Stepwise substitutions in a nanobody against a bacterial TerB family protein

The most distinctive residue of this site is a glutamate on a target helix, a negative charge that the starting binder holds with both a framework tyrosine and a CDR3 arginine, beside a largely hydrophobic patch. The target is a TerB family tellurite resistance protein from bacteria, and the sequence used may be one domain of it. The binder is a nanobody, a single antibody domain with three variable loops, CDR1 to CDR3. Both chains are numbered sequentially from their first residue, so binder numbers do not follow an antibody scheme.

Target sequence: MPPLSELGKFKRLAELFVLAMKVNLTITHEQHQMAIYCLTEYGLSEHQAESFLNSGFEKLERGLIRNPELVMQAVADAFRPRDHGYILSQIQAILETQPITEEVQKFFDRCCEYLYHEM

Starting binder sequence: QVQLQESGGGLVQAGGSLRLSCAASGTIFSFDYNGWYRQAPGKQREWVAGIWVGGGAVYADFVKGRFTISRDNAKNTVFLQMNSLKPEDTAVYYCNRRVIEGGRLSTPWGKGTQVTVSS

Here is the predicted structure of the unmutated complex.
């Protein structure tokens, strides 16, 4: 289980995963399972991961996430640069549970503007 | 630069088994995730299973307990062991191991490998 002082960054990551899931407008069971799995890789329980994702969905439904790029920046700031590539692979896995549309590609391109680092 | 080759498909009776392989050639940068997907005629492509570089695996509900994904990092190969096959598993199976070059998701899919399960 991650330390309590680090839970805030995982809440921000869950918000980014919610945005990835909603890009296609249709959320499948498989997308949700993938997002939960990705969060548990950091030591969260499935219950905690589900709670963080639900909180992110509530924020999105209430219009509290007005600029998705602010979430991308917040994640980039909260995680070390060496972790950014892994986060991109998690976002990619969530996005690829559905057909890759133009909107999916645009979303991923924007995530890369904050999280991709040329070696 | 990276080419993926699916193999191991074929015709099998219901209840039978097949082992699919996905071999990569060319220069491969770090991949944290590899997935198997399938597409039956007239249906959308659907995610089947994924495996992370650390060996963690996630499965779609419709294959849980019957399919096993694994990887051999030394051979740059991902496998999908398919047991207890059903006629509804009939599809072209695709693997996905993506190089994040310039931060772009790949949009083309390869030819895949045909799996046909007869009753």
């Amino acid at each position: 289980m991650p330390p309590l002082s680090e839970l805030g960054k995982f809440k921000r990551l869950a918000e980014l995963f919610v945005l990835a899931m909603k890009v296609n407008l249709t959320i499948t069971h498989e997308q949700h399972q993938m997002a939960i799995y990705c969060l548990t890789e950091y030591g969260l329980s499935e219950h905690q991961a589900e709670s963080f994702l639900n909180s992110g969905f509530e924020k999105l439904e209430r219009g509290l996430i007005r600029n998705p790029e602010l979430v991308m920046q917040a994640v980039a700031d909260a995680f070390r640069p060496r972790d950014h590539g892994y986060i991109l692979s998690q976002i990619q896995a969530i996005l690829e549970t559905q057909p890759i549309t133009e909107e999916v590609q645009k979303f991923f391109d924007r995530c890369c503007e904050y999280l991709y680092h040329e070696m | 630069q990276v080419q993926l080759q699916e193999s191991g498909g074929g015709l099998v009776q219901a209840g039978g088994s097949l082992r699919l392989s996905c071999a990569a050639s060319g220069t491969i940068f770090s991949f944290d995730y590899n997935g198997w997907y399938r597409q039956a005629p007239g249906k959308q492509r659907e995610w089947v299973a994924g495996i992370w570089v650390g060996g963690g695996a996630v499965y779609a509900d419709f294959v849980k307990g019957r399919f096993t994904i694994s990887r051999d990092n030394a051979k740059n190969t991902v496998f999908l062991q398919m047991n207890s096959l059903k006629p509804e598993d009939t599809a072209v199976y695709y693997c996905n191991r993506r190089v994040i070059e310039g931060g772009r998701l790949s949009t083309p899919w390869g030819k895949g490998t045909q799996v046909t399960v007869s009753s």

Structures and outcomes alike are computational predictions, and nothing here has been measured in an assay.

The glutamate is target E96. In the starting model, binder Y37 hydrogen-bonds to it and R98 forms a salt bridge with it. Binder W52, in CDR2, lies among target Y37, C38, Y86, S89, Q90 and A93, while Y33 in CDR1 sits against target M34 and A93. D32 meets target Y86 and S89, W47 covers E30, M34 and T97, and D61 hydrogen-bonds to H29 and Q33. In CDR3, L105 reaches target Q92, I100 and F108. Each step below substitutes one or two residues in the best design so far, called the reference.

Step 1 is F29N, in CDR1. F29 has no steady contact with the target. Put simply, F29N is predicted to make this binder stick to the target about as tightly as before, and the reference stays unchanged. N29 makes no steady contact either, although the backbone of nearby F31 gains a hydrogen bond to target S89. A position this detached from the target probably has little direct influence on binding.

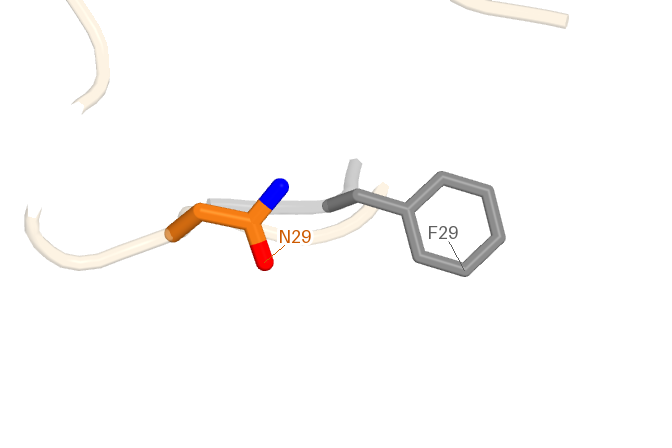
Close-up of F29N, with the old side chain in gray and the new one in orange; target residues are shown in blue where present, but none is close enough to be drawn here. Here and below, any dashes link polar atoms that lie close in one sampled model; a bond that most other predictions lack is treated as absent in the text.

Step 2 is G103E, in CDR3. G103 lies close to target F108, D109, C112 and Y116 without firm packing. The G103E variant is built from the reference and, toward the target, is predicted to be by far the weaker binder, so it is set aside. The model finds no dependable placement for E103. A likely factor is charge, since the new acid arrives where the glycine sat near acidic D109.

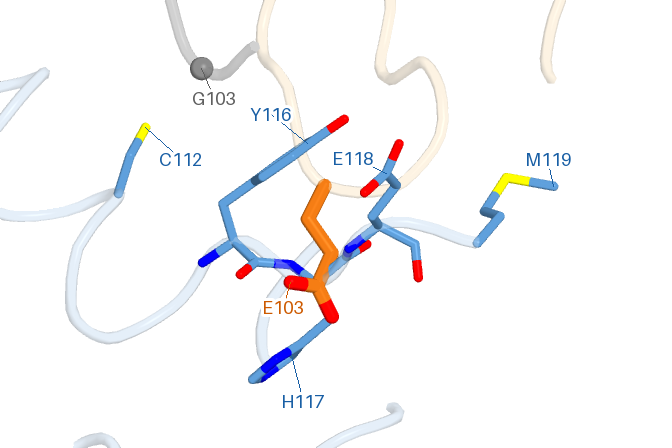
Close-up of G103E, with target residues C112, Y116, H117, E118 and M119.

Step 3 is I100T, also in CDR3. I100 packs against target Y116. I100T, compared with the reference, is predicted to enhance affinity for the target by a large margin, and it becomes the new reference. T100 gives up the Y116 contact and only comes near S89, while binder D32 gains a hydrogen bond to S89. The smaller, more polar side chain may suit the surroundings of S89 better than isoleucine does.

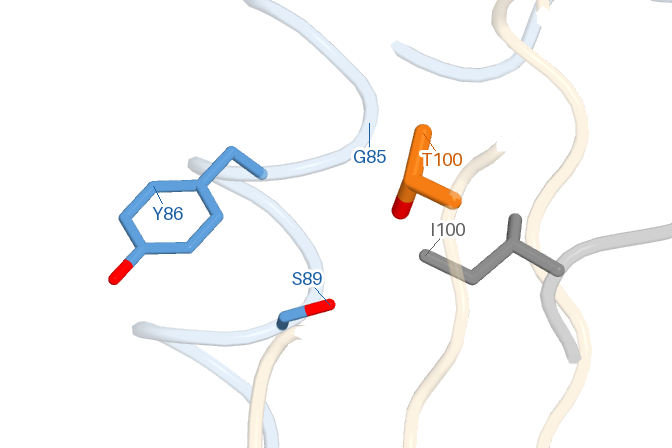
Close-up of I100T, with target residues G85, Y86 and S89.

Step 4 is W52F, in CDR2. In the present reference W52 packs on target M34, Y37, C38, Y86, S89, Q90 and A93. The binder with W52F should, by prediction, bind the target more avidly than the reference, and F52 is carried forward. The phenylalanine keeps all of those neighbors except S89. The likely reading is that this mostly hydrophobic pocket wants an aromatic ring but accommodates the smaller one more easily.

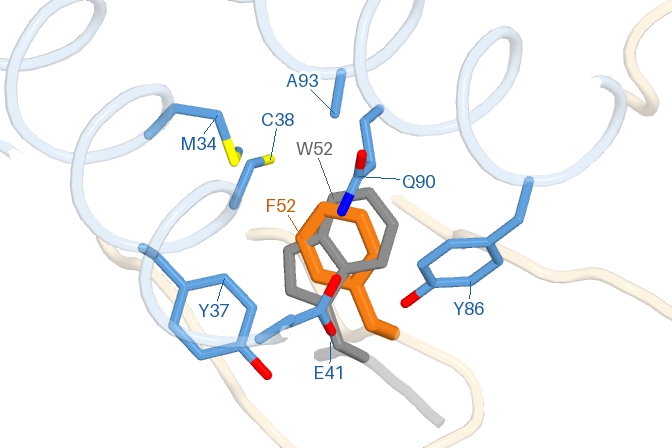
Close-up of W52F, with target residues M34, Y37, C38, E41, Y86, Q90 and A93.

Step 5 is R98N, in CDR3. The arginine that held target E96 at the start has no steady contact in the current reference. Predicted affinity of the binder for the target following R98N, with the reference as the comparison, is maintained, and the reference keeps R98. N98 packs on S89 and hydrogen-bonds to it, the backbone of V99 bonds to Q92, and R104 packs on Q105. These added contacts bring no predicted gain, and the model does not show why.

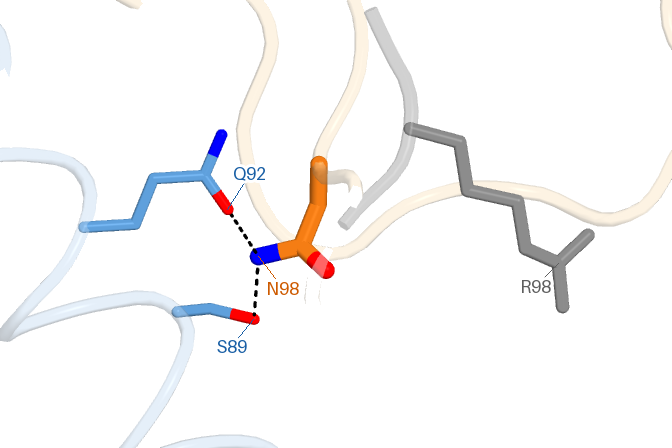
Close-up of R98N, with target residues S89 and Q92.

Step 6 is T100G. T100 makes no steady contact in the current reference. Put simply, T100G is expected to leave this binder sticking to the target just about as before, and T100 remains in the reference. G100 touches nothing steadily, though binder L105 now packs on target V104. Removing a side chain that was not engaged plausibly costs little.

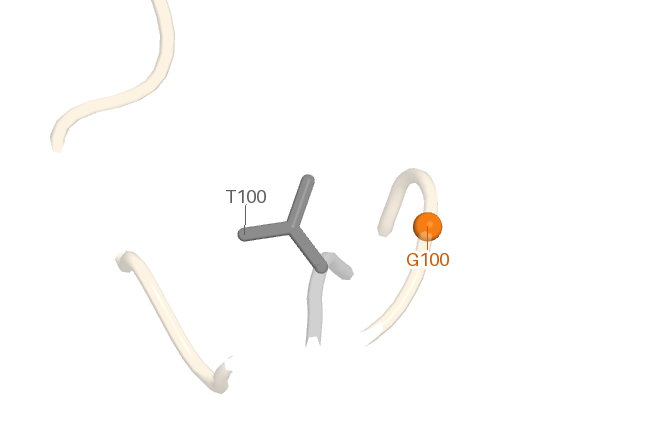
Close-up of T100G; no target residue is close enough to be drawn.

Step 7 is G103Y, at the CDR3 glycine that lies near target F108, D109 and C112. The G103Y variant, built from the reference, is predicted to be neither clearly stronger nor clearly weaker toward the target, and it is not carried forward. Y103 packs on C112 and Y116. An uncharged aromatic group appears to be tolerated here, but its extra packing does not register as a gain.

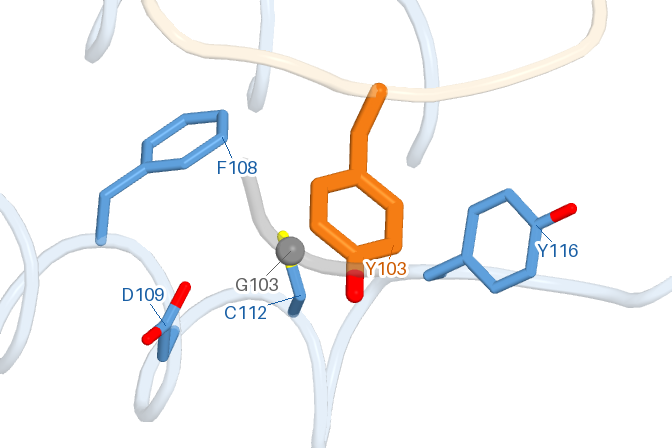
Close-up of G103Y, with target residues F108, D109, C112 and Y116.

Step 8 is Y33F, in CDR1. Y33 packs on target M34 and A93. Y33F, compared with the reference, is predicted to reduce affinity for the target greatly, so Y33 stays. F33 keeps the same two contacts. The only chemical difference is the lost hydroxyl, which suggests that this polar group matters, but the listed contacts do not show how.

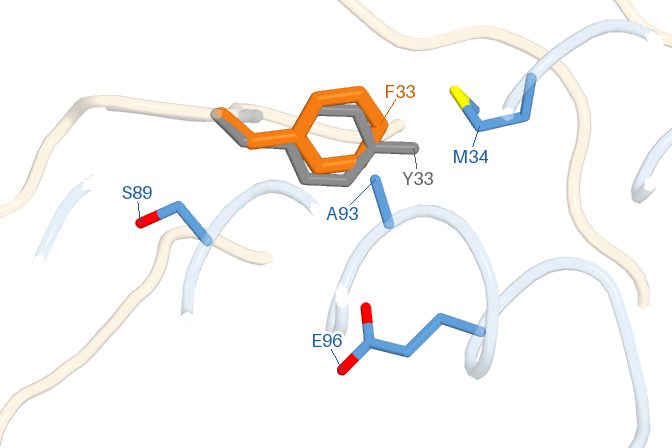
Close-up of Y33F, with target residues M34, S89, A93 and E96.

Step 9 combines D32G and F52T. D32 packs on target Y86 and S89 and hydrogen-bonds to S89, while F52 fills the pocket lined by M34, Y37, C38, Y86, Q90 and A93. The binder with both substitutions should, by prediction, bind the target far less avidly than the reference, which is retained. G32 only approaches S89, and T52 exchanges its packing for a hydrogen bond to E41. V53 gains Y86, the G54 backbone bonds to E41 and V58 gains E30, but W47 loses M34 and D61 loses H29. Losing an acid and an aromatic ring together probably hurts, though the shares cannot be separated.

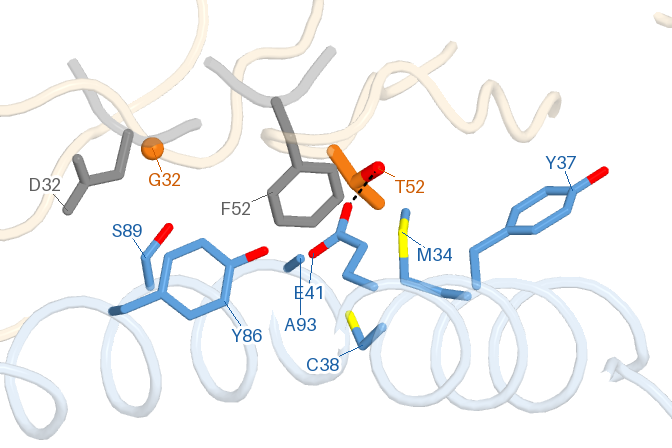
Close-up of F52T and D32G, with target residues M34, Y37, C38, E41, Y86, S89 and A93.

Step 10 is Y33I, at the CDR1 tyrosine that packs on target M34 and A93. Predicted affinity of the binder for the target following Y33I, with the reference as the comparison, decreases sharply, and Y33 is kept. I33 has no steady contact, and D32 loses its hold on Y86 and S89. F52 gains E41, V53 gains Y86 and R104 gains Q105. Isoleucine lacks both the ring and the hydroxyl, and the new contacts do not appear to compensate.

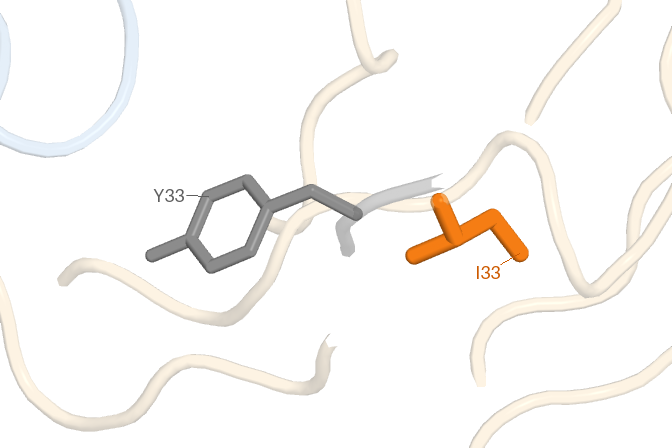
Close-up of Y33I; no target residue is close enough to be drawn.

Step 11 combines D32Y and Y33F. D32 packs on target Y86 and S89 and hydrogen-bonds to S89; Y33 packs on M34 and A93. Put simply, D32Y with Y33F is predicted to make this binder stick to the target far less tightly, and neither is adopted. Y32 packs on G85, Y86 and S89, F33 keeps its old neighbors, and binder Y37 no longer packs on E96. Y33F alone already has a similarly poor prediction, so the effect of D32Y remains unresolved.

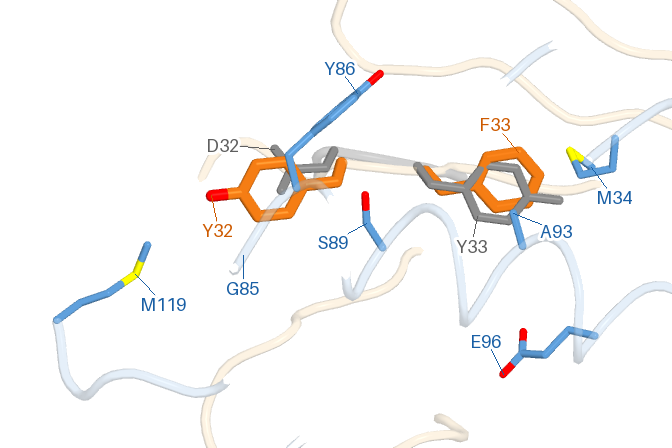
Close-up of D32Y and Y33F, with target residues M34, G85, Y86, S89, A93, E96 and M119.

Step 12 is G56S, in CDR2. G56 lies near target Y37 without real packing. The G56S variant, built from the reference, is predicted to be much the weaker binder toward the target, and G56 is retained. S56 comes near Y37 and E41, while V53 gains Y86 and R104 gains Q105. D32 loses its contacts with Y86 and S89. Even this small increase in size may be unwelcome at the position.

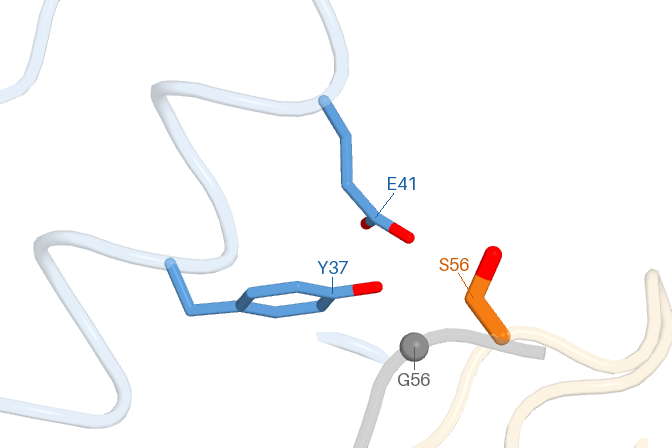
Close-up of G56S, with target residues Y37 and E41.

Step 13 combines G56D and G102E. G56 lies near target Y37, and G102, in CDR3, has no steady contact. G56D with G102E, compared with the reference, is predicted to reduce affinity for the target greatly, so both glycines stay. Neither new side chain has a dependable modelled position. Two added negative charges may suit this acid-containing site poorly, but the pair does not reveal which one matters more.

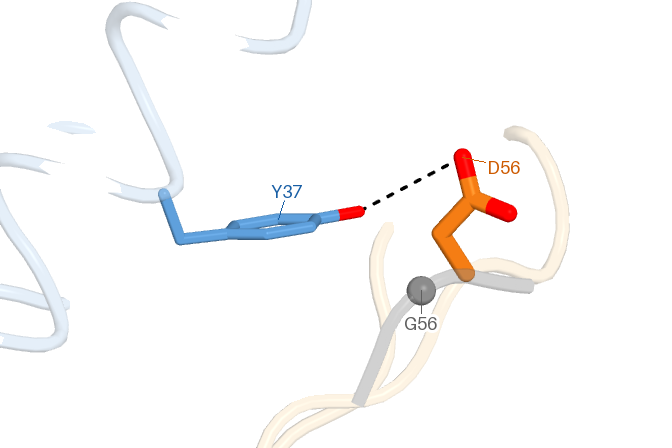
Close-up of G56D, with target residue Y37.

Step 14 is G103P, at the glycine close to target F108, D109 and C112. The binder with G103P should, by prediction, bind the target about as avidly as the reference, which is left as it is. P103 packs on D109 and C112, and its backbone hydrogen-bonds to Q105. R98 also gains S89 and L105 gains V104. Like tyrosine, proline is uncharged and seems acceptable here, without a visible benefit.

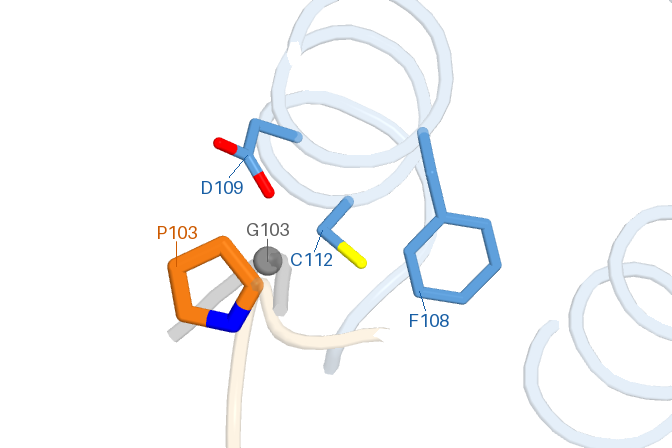
Close-up of G103P, with target residues F108, D109 and C112.

Step 15 is F52Y. F52 packs on target M34, Y37, C38, Y86, Q90 and A93. Predicted affinity of the binder for the target following F52Y, with the reference as the comparison, falls a long way, and F52 stays. The model offers no dependable placement for Y52. The change adds only a hydroxyl, so a polar group in this largely hydrophobic pocket is the probable problem.

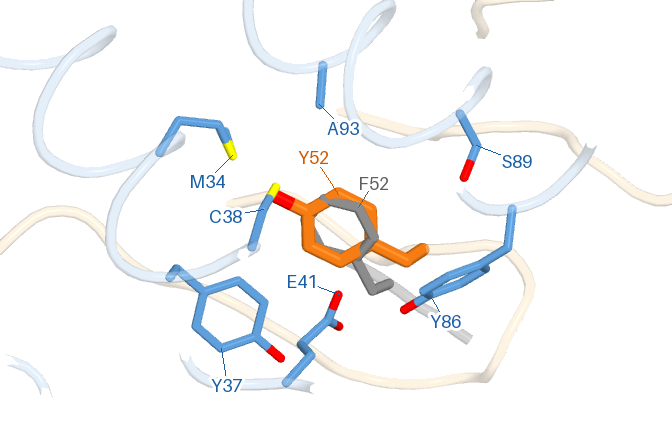
Close-up of F52Y, with target residues M34, Y37, C38, E41, Y86, S89 and A93.

Step 16 is R97M, in CDR3. R97 comes near target Q92 without packing firmly. Put simply, R97M is predicted to let this binder stick to the target about as tightly as before, and R97 stays in the reference. M97 has no steady contact. Binder N96 gains a hydrogen bond to target E96 and R98 gains one to S89, while L105 loses target I100. The charge at position 97 does not seem essential.

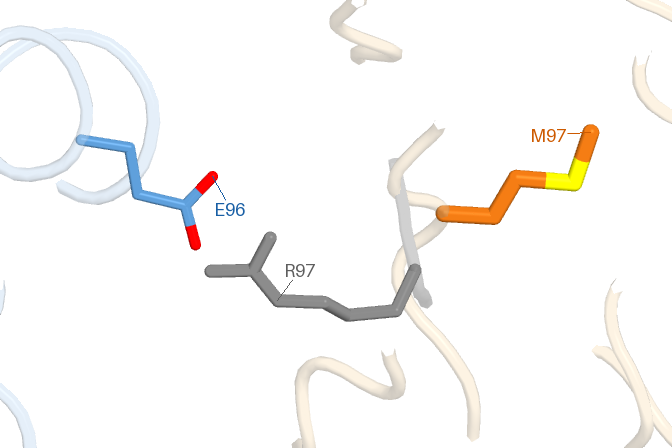
Close-up of R97M, with target residue E96.

Step 17 combines R98N and T100G. Neither R98 nor T100 has a steady contact in the reference. The variant with both, built from the reference, is predicted to be the stronger binder toward the target, and it becomes the new reference. N98 hydrogen-bonds to the backbone of S89 and to Q92 and packs on both, the backbone of G100 bonds to S89, and R104 packs on Q105. Each substitution alone leaves the prediction about level, so the gain belongs to the pair, perhaps because a small polar side chain and a glycine together suit the polar S89 and Q92.

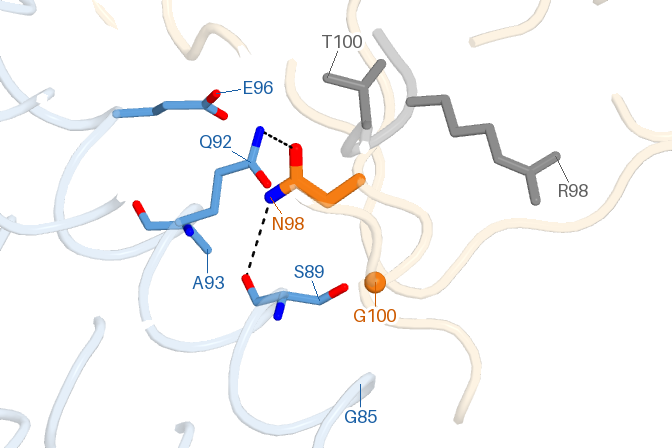
Close-up of R98N and T100G, with target residues G85, S89, Q92, A93 and E96.

Step 18 is G100F. The backbone of G100 hydrogen-bonds to target S89. G100F, compared with the reference, is predicted to reduce affinity for the target, and G100 is kept. F100 packs on L88, F108 and Y116, but N98 no longer packs on S89 and the G103 backbone loses its hydrogen bond to Q105. The large side chain probably gains hydrophobic contact at the expense of the polar ones.

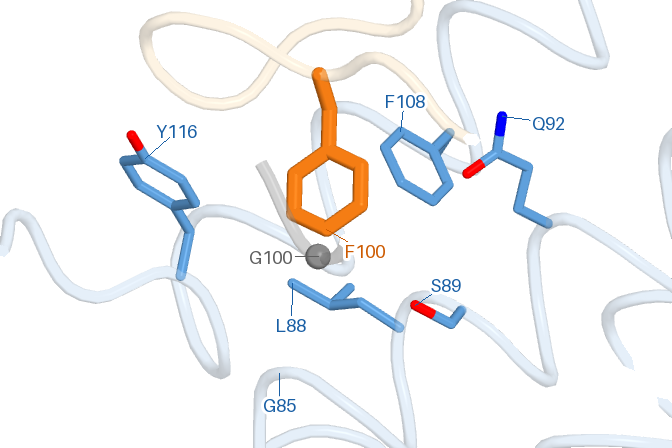
Close-up of G100F, with target residues G85, L88, S89, Q92, F108 and Y116.

Step 19 is G56S again, now in the updated reference, where G56 still only approaches target Y37. The binder with G56S should, by prediction, bind the target far less avidly than the reference, which therefore stands. S56 now packs on Y37 and hydrogen-bonds to it, while N98 loses its packing on S89. The direct contacts improve, yet the prediction does not, which again hints that added size is the difficulty.

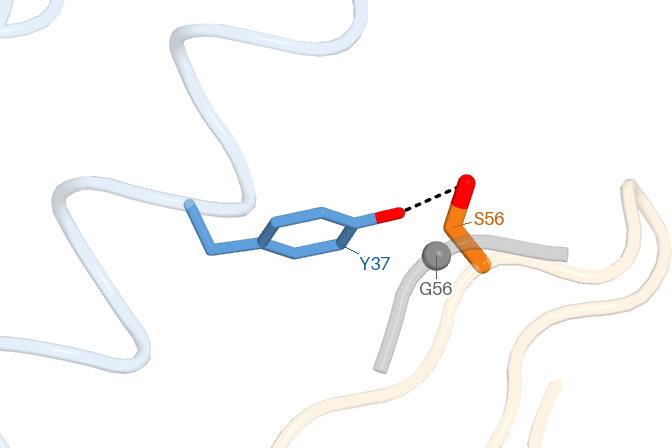
Close-up of G56S, with target residue Y37.

The best design overall is the one from step 17. It differs from the start by W52F, R98N and I100G, the last reached through threonine, and it is predicted to bind far better than the starting binder.

Final binder sequence: QVQLQESGGGLVQAGGSLRLSCAASGTIFSFDYNGWYRQAPGKQREWVAGIFVGGGAVYADFVKGRFTISRDNAKNTVFLQMNSLKPEDTAVYYCNRNVGEGGRLSTPWGKGTQVTVSS

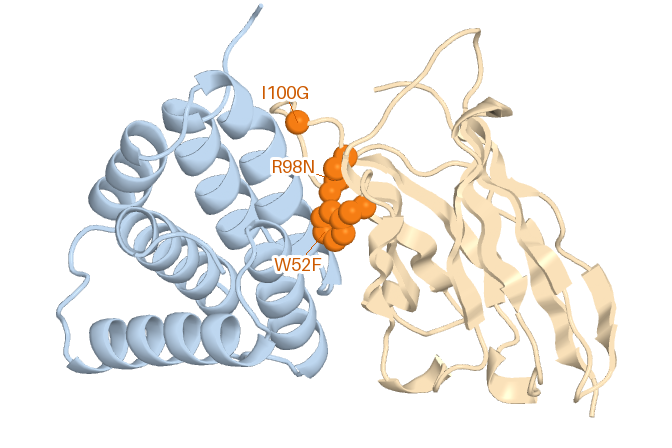
The whole final complex, with the target in pale blue, the binder in pale orange and the side chains that differ from the start as orange spheres.

Taken together, the predictions favor a binder that fills the hydrophobic patch with the right aromatic groups and meets S89 and Q92 with small, polar partners. At position 52, phenylalanine is preferred to tryptophan, and tyrosine fares much worse; threonine also does badly, though only alongside D32G. Position 33 favors tyrosine, since both phenylalanine and isoleucine are costly. D32 makes a useful-looking polar contact with S89, but it is replaced only in combinations, so its own weight is uncertain.

In CDR3, asparagine at 98 and glycine at 100 are favored as a pair. Isoleucine at 100 is inferior to threonine, and phenylalanine is inferior to glycine, so bulky hydrophobic groups are best avoided there. Position 103 accepts glycine, tyrosine or proline, but not glutamate. Position 56 favors glycine: serine fails in two backgrounds, and aspartate fails together with G102E. Positions 29 and 97 appear tolerant of the single changes tried. Binder Y37, W47, D61 and L105 hold E96, the M34 region, H29 and the F108 region respectively; they are never substituted, so keeping them is a sensible default rather than a tested rule.